An arginine on a helix of the target points toward the nanobody, with an isoleucine one turn before it and more arginines along the turns that follow. The target is a DUF2203 domain-containing protein from a Chloroflexota bacterium, and the sequence used here may be a single domain of it.

Target sequence: MDSFDRYFTEEEANALLEELLPDIELLISTRNRIVEIQPEFDSGLQKALGNGGSHATGELLILMGRIQRLVERIQRTGALVKNLEQGLLDFPAEREGRTVYLCWQYGEPTVAYWHDIDAGFAGRQPL

Starting nanobody (VHH): QVQLAETGGGLVQPGGARTLSCAASESVSSFLSMGWYRQAPGKPRELVAEISKSGGTEYGDSLKGRFTISRDNAANTVNLQMNNLAPEDTALYYCNANVYRDGRGYSYWGQGTQVTVSS

Computed backbone of the complex, before any changes:
Amino acid sequence: MDSFDRYFTEEEANALLEELLPDIELLISTRNRIVEIQPEFDSGLQKALGNGGSHATGELLILMGRIQRLVERIQRTGALVKNLEQGLLDFPAEREGRTVYLCWQYGEPTVAYWHDIDAGFAGRQPL
Amino acid sequence: QVQLAETGGGLVQPGGARTLSCAASESVSSFLSMGWYRQAPGKPRELVAEISKSGGTEYGDSLKGRFTISRDNAANTVNLQMNNLAPEDTALYYCNANVYRDGRGYSYWGQGTQVTVSS
């Protein structure tokens, strides 16, 4: 049985999204700045934060630290940051007796999609 | 261009307190975040505190809860209250502000204000 710290209704996910939006925008802007400094960094940002960069500049270190703190703050709410490049958030939920993710991408006006845990963004369906 | 001006630095005795203030050329409520970093000679610049537009705060681990960041919209400043200062807090303190405009992030830094804690 899947276990998450918090399960969301659609209404709860949308209310939380409104609160998180400035932090999500800061996360995206910070990620975009990192890519401007080191374009080759684009495909491994989350992995690079976990491993630490051996050639990082002082500015890059500051930006990577901000990414880490923002992701931790967002995830303390129970939302999951799935993809920094696309600005994807998932919200654990129950649907018809099973655990799913409510799914949101930066730019969408509301949480309006869901998918099974193993289906990912590409398998999402309208609520 | 956003301009940031730090004030409040100077010489302080160990155990003392000091408030740093950062004035901005734009409304401080419009930034995605503002914060304070510090740099001692020979060391990398490190986070002291930051405050997001949502009001969330983060602090550097080395500070052990002695520092408090706040945003004062009426004065148009972001302030750092520093308590129980020690010689290891001696550094150049920089204000930082971040915006997101037209799909692009911008980061601005002040010139810095020196805080010196001496016995």

Residues are numbered sequentially along each chain, without an antibody numbering scheme. That arginine is the target's R66, in a row with I62, R69, R73 and R76. A second helical stretch of the target supplies P22, D23, E25, L26, S29, R33 and E36, a mixture of acidic, nonpolar, polar and basic side chains.

Nothing here is measured: the structures are computed, and the effect of each mutation is inferred from how favorable the modelled interface looks. Every variant is built on, and compared with, the best design so far, which we call the parent.

## Variant 1: D102G

The nanobody's D102 sits in CDR3 and makes no steady contact with the target. Mutating it to glycine removes a negative charge and gives the backbone more freedom.

Predicted binding is unchanged. G102 has no steady contact either, so the position seems to contribute little to the interface. The parent keeps its aspartate.

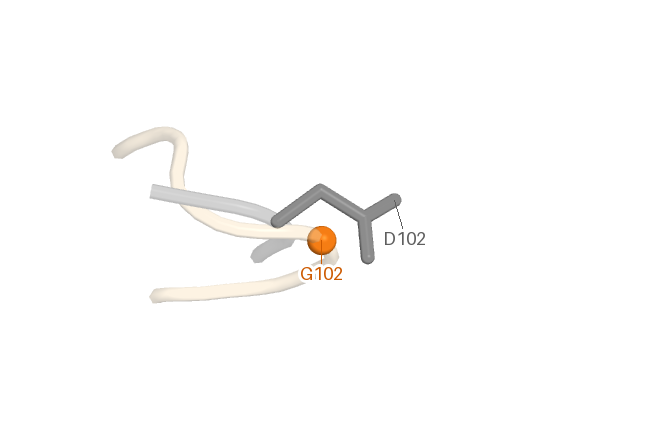
D102G, with no target residue close enough to draw; in the close-ups, old side chains are gray, new ones orange and target residues blue. In every panel, a dashed line is a polar contact in that particular model; some don't hold up in repeat predictions, and the text doesn't count them.

## Variant 2: L32K and G105H

In CDR1, L32 packs against the target's E25 and L26, while G105 in CDR3 only grazes the target's S29. This variant puts a lysine at the first position and a histidine at the second.

The predicted effect is strongly negative, and both mutations are dropped. No reliable pose emerges, so there are no new contacts to read. A charge beside the target's L26 could be costly, as could a ring where glycine left room near the helix, but the two cannot be separated here.

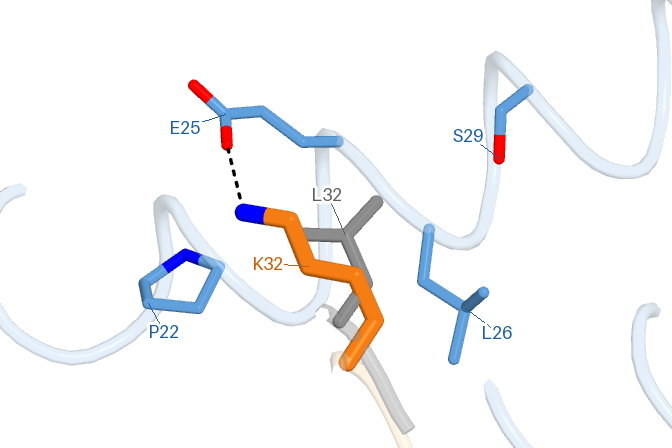
L32K, with target residues P22, E25, L26 and S29.

## Variant 3: T57Q

T57, in CDR2, lightly brushes the target's R73. Glutamine offers a longer polar side chain in its place.

The swap leaves predicted binding about where it was. Q57 makes the same marginal contact with R73, and its extra reach finds no new partner. The parent stays as it is.

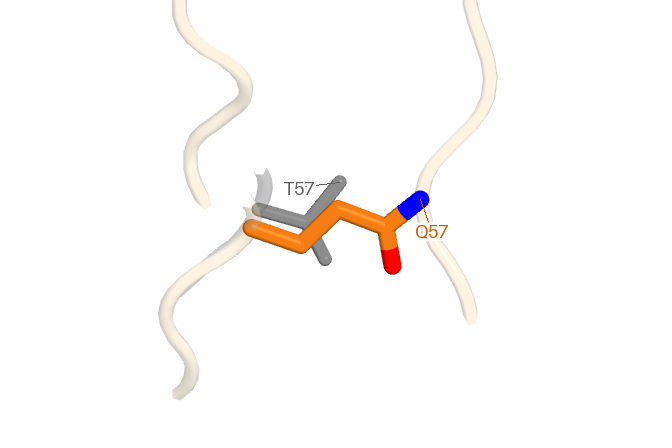
T57Q, with no target residue near enough to be shown.

## Variant 4: E58Q

Next door in CDR2, E58 packs on the target's R69 and forms salt bridges with R73 and R76. Glutamine has nearly the same shape but no charge.

Predicted binding is sharply reduced. Q58 still lies against R69, but the salt bridges are gone. Elsewhere, the nanobody's S54 loses its hydrogen bond to the target's D23, and its Y100 picks up packing on I28. Since the side chain changes so little in size, the likely lesson is that these arginines need a negative partner. E58 stays.

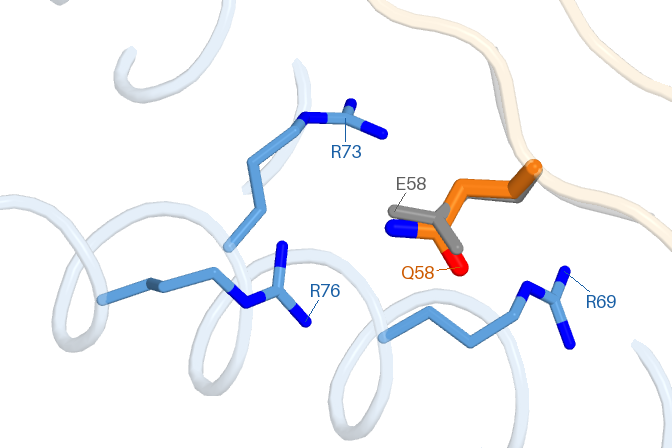
E58Q, with the target's R69, R73 and R76.

## Variant 5: Y100W

Y100 in CDR3 rests on the target's S29. The mutation trades its ring for the larger one of tryptophan.

There is no appreciable change in predicted binding, even though W100 spreads across the target's E25, I28 and S29. The contacts do not explain why the broader footprint earns nothing. Either aromatic residue appears acceptable, and the tyrosine is retained.

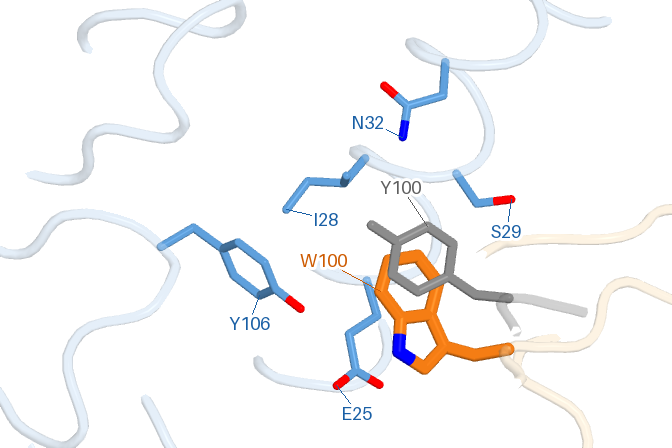
Y100W, with target residues including E25, I28, S29 and N32.

## Variant 6: T57R

This variant replaces CDR2's T57, which just reaches the target's R73, with a long, positively charged arginine.

Predicted binding holds steady. R57 makes no lasting contact with the target, which may be why a positive charge is tolerated so near the arginine row: a flexible side chain at the edge can point away. The mutation is not kept.

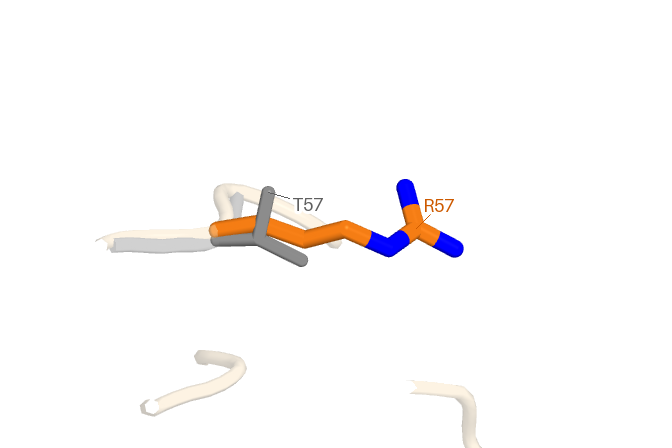
T57R, where no target residue lies close enough to appear.

## Variant 7: N96H

At the base of CDR3, N96 forms a hydrogen bond with the target's R66. Histidine can also make hydrogen bonds, but does so from a bulkier, rigid ring.

The result is a large negative effect on predicted binding, and the complex no longer settles into a trustworthy pose. One possibility is that the space beside R66 suits a small amide and cannot take the ring, though without a pose this remains a guess. The parent keeps N96.

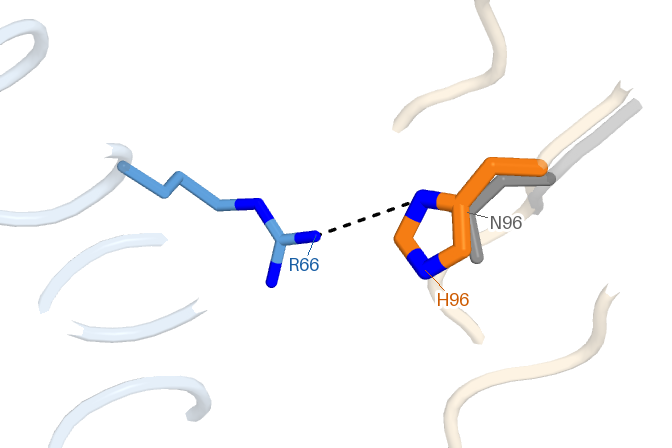
N96H, with the target's R66.

## Variant 8: S107D

S107, late in CDR3, has no steady contact with the target. Aspartate is only a little larger and brings a negative charge.

Predicted binding is improved. D107 forms a salt bridge with the target's R66, and the surrounding network shifts: the nanobody's Y37 loses its hydrogen bond to R66, E50 loses its salt bridge to the same arginine, and S54 lets go of D23. A well-placed carboxylate for R66 apparently outweighs those losses. S107D is carried forward into the new parent.

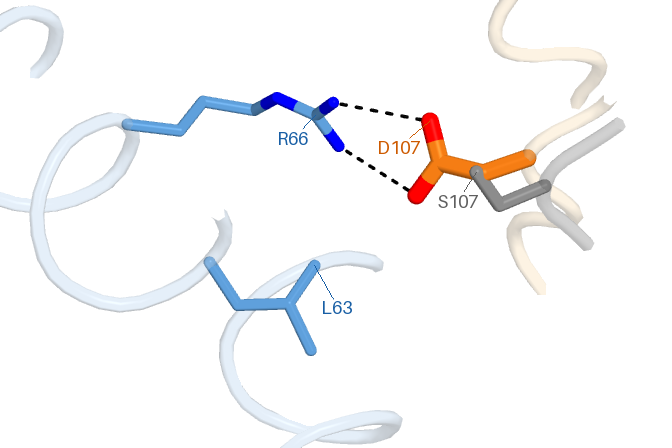
S107D, with target residues L63 and R66.

## Variant 9: L32E

CDR1's L32, which lies against the target's E25 and L26, now becomes glutamate, with no other mutation alongside it.

Predicted binding is reduced by a wide margin. E32 sits close to the target's E25, putting like charges together, and the leucine's packing is lost. The nanobody's S54 regains its hydrogen bond to D23, while framework residue R45 comes off I62. Repulsion and lost packing are both plausible causes, and the mutation is discarded. An acid that suits the arginine helix need not suit the helix beside it.

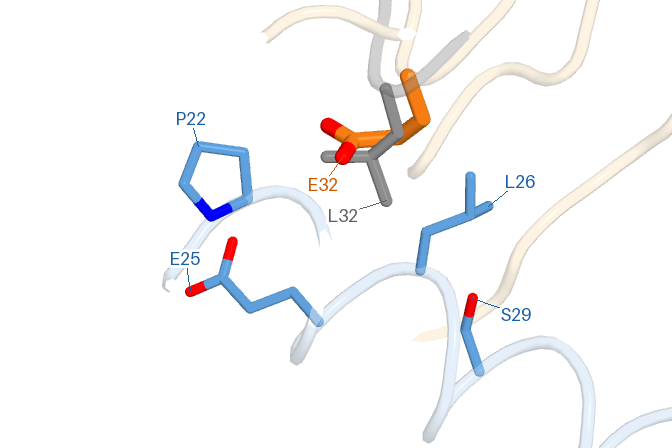
L32E, with the target's P22, E25, L26 and S29.

## Variant 10: N98G

In the current parent, N98 of CDR3 packs on the target's L26. Glycine removes the side chain altogether.

The predicted effect is negative. G98 has no steady contact with the target, so the loss probably reflects less cover for L26, perhaps along with a floppier loop. Even a polar residue can supply useful packing, and N98 remains.

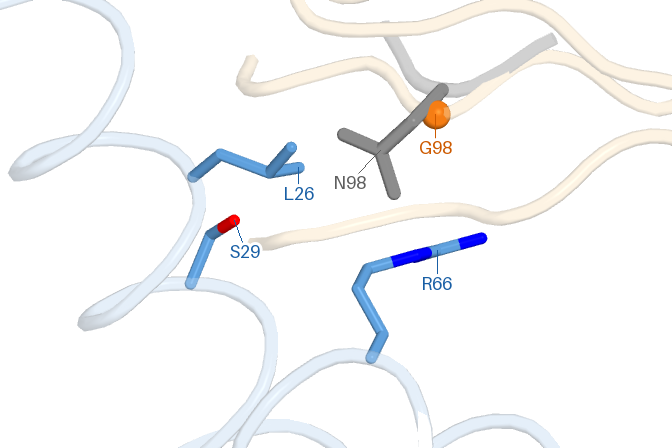
N98G, with target residues L26, S29 and R66.

## Variant 11: T57K

T57 in CDR2 still has only a glancing contact with the target's R73. This time it is mutated to lysine.

Predicted binding is essentially unchanged. K57 grazes R73 much as the threonine does, and the nanobody's S54 recovers its hydrogen bond to D23. With glutamine, arginine and lysine all making little difference, position 57 looks peripheral. The threonine stays.

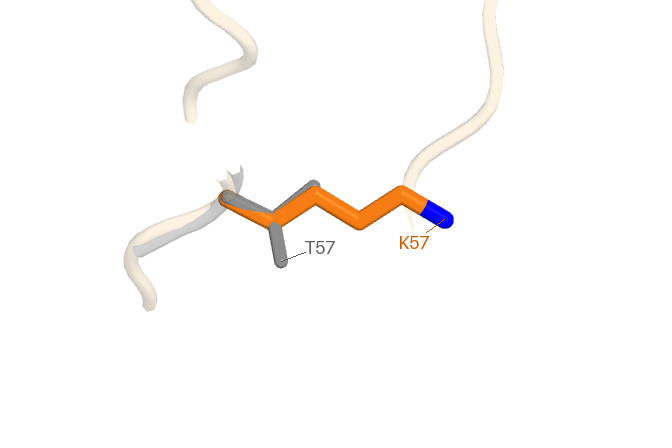
T57K, with no target residue within drawing range.

## Variant 12: R104K

R104 in CDR3 makes a salt bridge with the target's E36. Lysine keeps the positive charge but carries it on a smaller head group.

The predicted effect is neutral. K104 forms the same salt bridge, and the hydrogen bond from the nanobody's S54 to D23 appears again. The two basic residues seem interchangeable here, although that does not tell us how much the bridge itself is worth. The parent is retained.

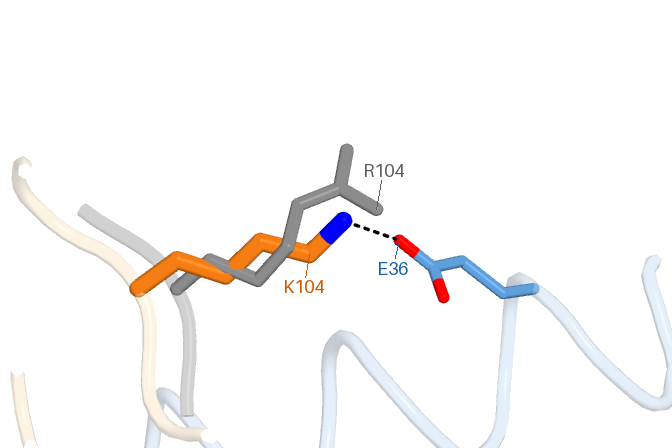
R104K, with the target's E36.

## Variant 13: D107L

The parent's D107, in CDR3, is paired with the target's R66 through a salt bridge. Leucine has a similar branched outline but is entirely nonpolar.

Predicted binding is greatly reduced, and no dependable pose is found. Leucine cannot balance the arginine's charge or accept its hydrogen bonds. Together with the gain on going from serine to aspartate, this suggests that the carboxylate is what counts at this position. D107 is kept.

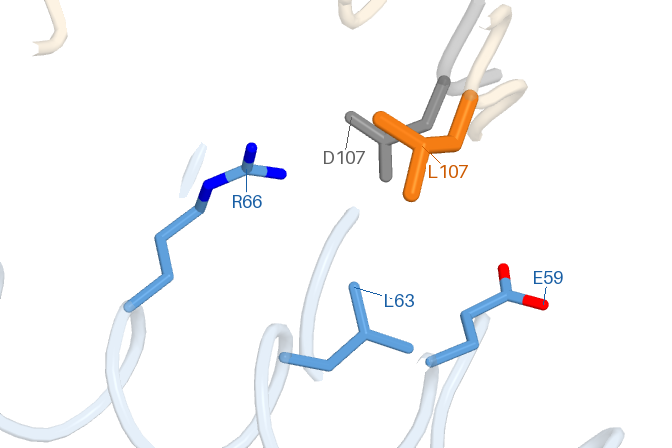
D107L, with target residues E59, L63 and R66.

## Variant 14: E50Y and T57W

Two CDR2 residues become aromatic together. E50 forms a salt bridge with the target's R69, and T57 lies at the fringe of R73.

The pair has a strongly negative predicted effect, and the nanobody adopts a different pose. Y50 now packs on the target's L26 and hydrogen bonds to the L26 backbone and to T30, while W57 only skims L26. Losing the acid that faces R69 is a reasonable suspect, given how tolerant position 57 has been. But tryptophan is bulkier than anything else tried there, and neither mutation is tested alone. Both are dropped.

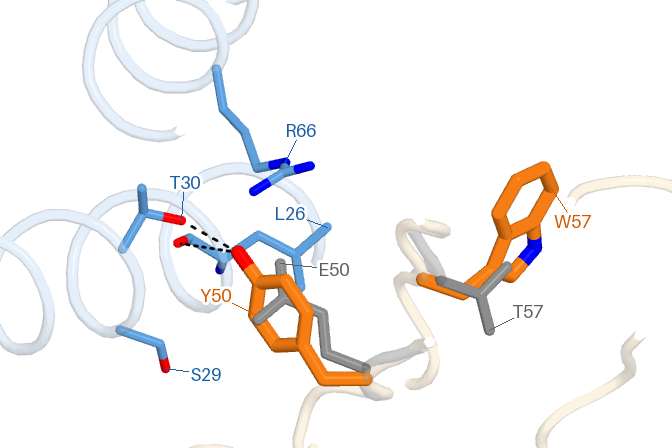
E50Y and T57W, with the old binder laid onto the new pose and the target's L26, S29, T30 and R66 drawn.

## Variant 15: R104I

CDR3's R104, the salt-bridge partner of the target's E36, is mutated to isoleucine, which is shorter, branched and uncharged.

This time predicted binding is improved. I104 gives up the bridge and packs on the target's R33. In the nanobody's CDR2, E50 regains its salt bridge to R66, S52 gains a hydrogen bond to R73 and S54 packs on P22, while framework R45 leaves I62.

An exposed salt bridge is often worth little, because water competes for both partners. Isoleucine may do better by lying along the nonpolar stem of R33 and removing a positive charge from its neighborhood, which lysine would not do. R104I joins the parent.

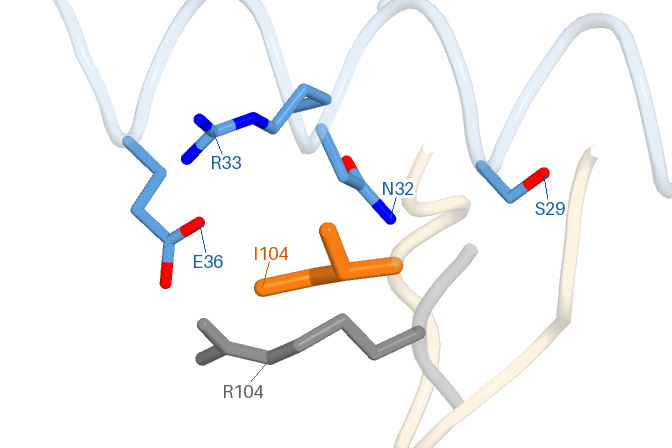
R104I, with target residues S29, N32, R33 and E36.

## Variant 16: S54K and N96E

S54 in CDR2 packs on the target's P22 and hydrogen bonds to D23. N96 in CDR3 is by now only in faint contact with R66. Each receives a charge opposite to that of its charged target neighbor.

Predicted binding is reduced. E96 does form a salt bridge with R66, but K54 packs on the target's E19 and P22 without pairing with D23. The nanobody's L32 gains contact with P22, while E50 loses its bridge to R66 and S52 loses its hydrogen bonds to D23 and R73. The new bridge may merely displace an existing one, or the lysine may unsettle CDR2; this variant cannot say which. Neither mutation is carried forward.

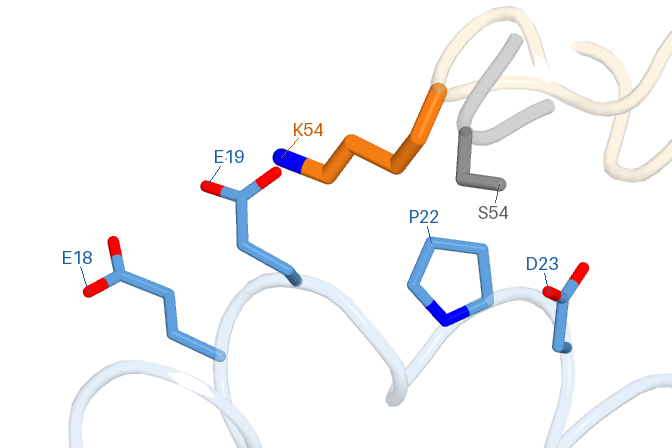
S54K, with the target's E18, E19, P22 and D23.

## Variant 17: L32Q and S52L

L32 in CDR1 packs on the target's E25 and L26, and S52 in CDR2 hydrogen bonds to D23 and R73. One mutation turns a nonpolar residue polar, and the other does the reverse.

The predicted effect is positive. Q32 keeps the packing on L26 and adds hydrogen bonds to the L26 backbone and to S29. L52 exchanges the serine's hydrogen bonds for packing on R73. Elsewhere, the nanobody's E50 loses its bridge to R66 and S54 slips off P22.

Glutamine may fit where glutamate does not because it can donate hydrogen bonds and brings no charge to E25. Leucine may profit from the nonpolar stem of R73. The gain belongs to the pair, however, and both mutations are kept.

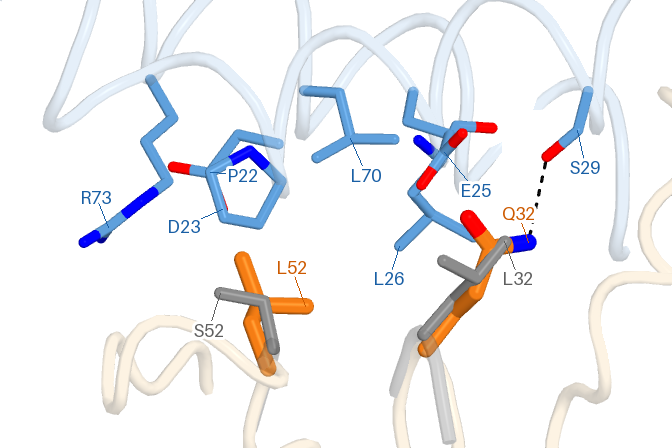
L32Q and S52L, with target residues P22, D23, E25, L26, S29, L70 and R73.

## What the target wants

The best design overall is variant 17, which carries L32Q, S52L, R104I and S107D. Its modelled interface is confident, and its predicted binding is greatly improved over the starting nanobody.

Final sequence: QVQLAETGGGLVQPGGARTLSCAASESVSSFQSMGWYRQAPGKPRELVAEILKSGGTEYGDSLKGRFTISRDNAANTVNLQMNNLAPEDTALYYCNANVYRDGIGYDYWGQGTQVTVSS

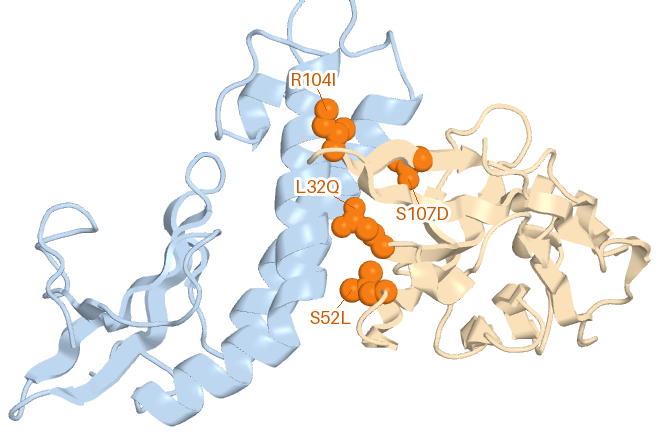
The whole final complex, with the target pale blue, the nanobody pale orange and the side chains that differ from the start as orange spheres.

Above all, the predictions favor acids facing the target's arginine row. The nanobody's E58 pairs with R73 and R76, and its D107 pairs with R66, despite lying near the target's E59. Both have direct support from single mutations. E50 pairs with R69 and is probably worth keeping, though the evidence is less clean. Around these charges, the nanobody's Y37 and W109 cover I62, L47 lies on R69 and L52 on R73.

On the other helix, the predictions favor uncharged side chains that pack or hydrogen bond. The nanobody's Q32 and N98 cover L26, an aromatic at 100 rests on S29, S54 bonds to D23, and isoleucine at 104 lies against R33. CDR3 also hugs this helix through backbone hydrogen bonds from G103 to N32 and from G105 to S29, while the nanobody's Y106 engages R33 and E36. Positions 57 and 102 seem to offer some freedom.

The changes to avoid, by these predictions, are neutralizing 58, putting leucine at 107 or an acid at 32, stripping the side chain from 98, and placing histidine at 96. Lysine at 32 or 54, histidine at 105, glutamate at 96 and aromatics at 50 and 57 fare poorly in the pairs tried, so they call for caution without being individually ruled out.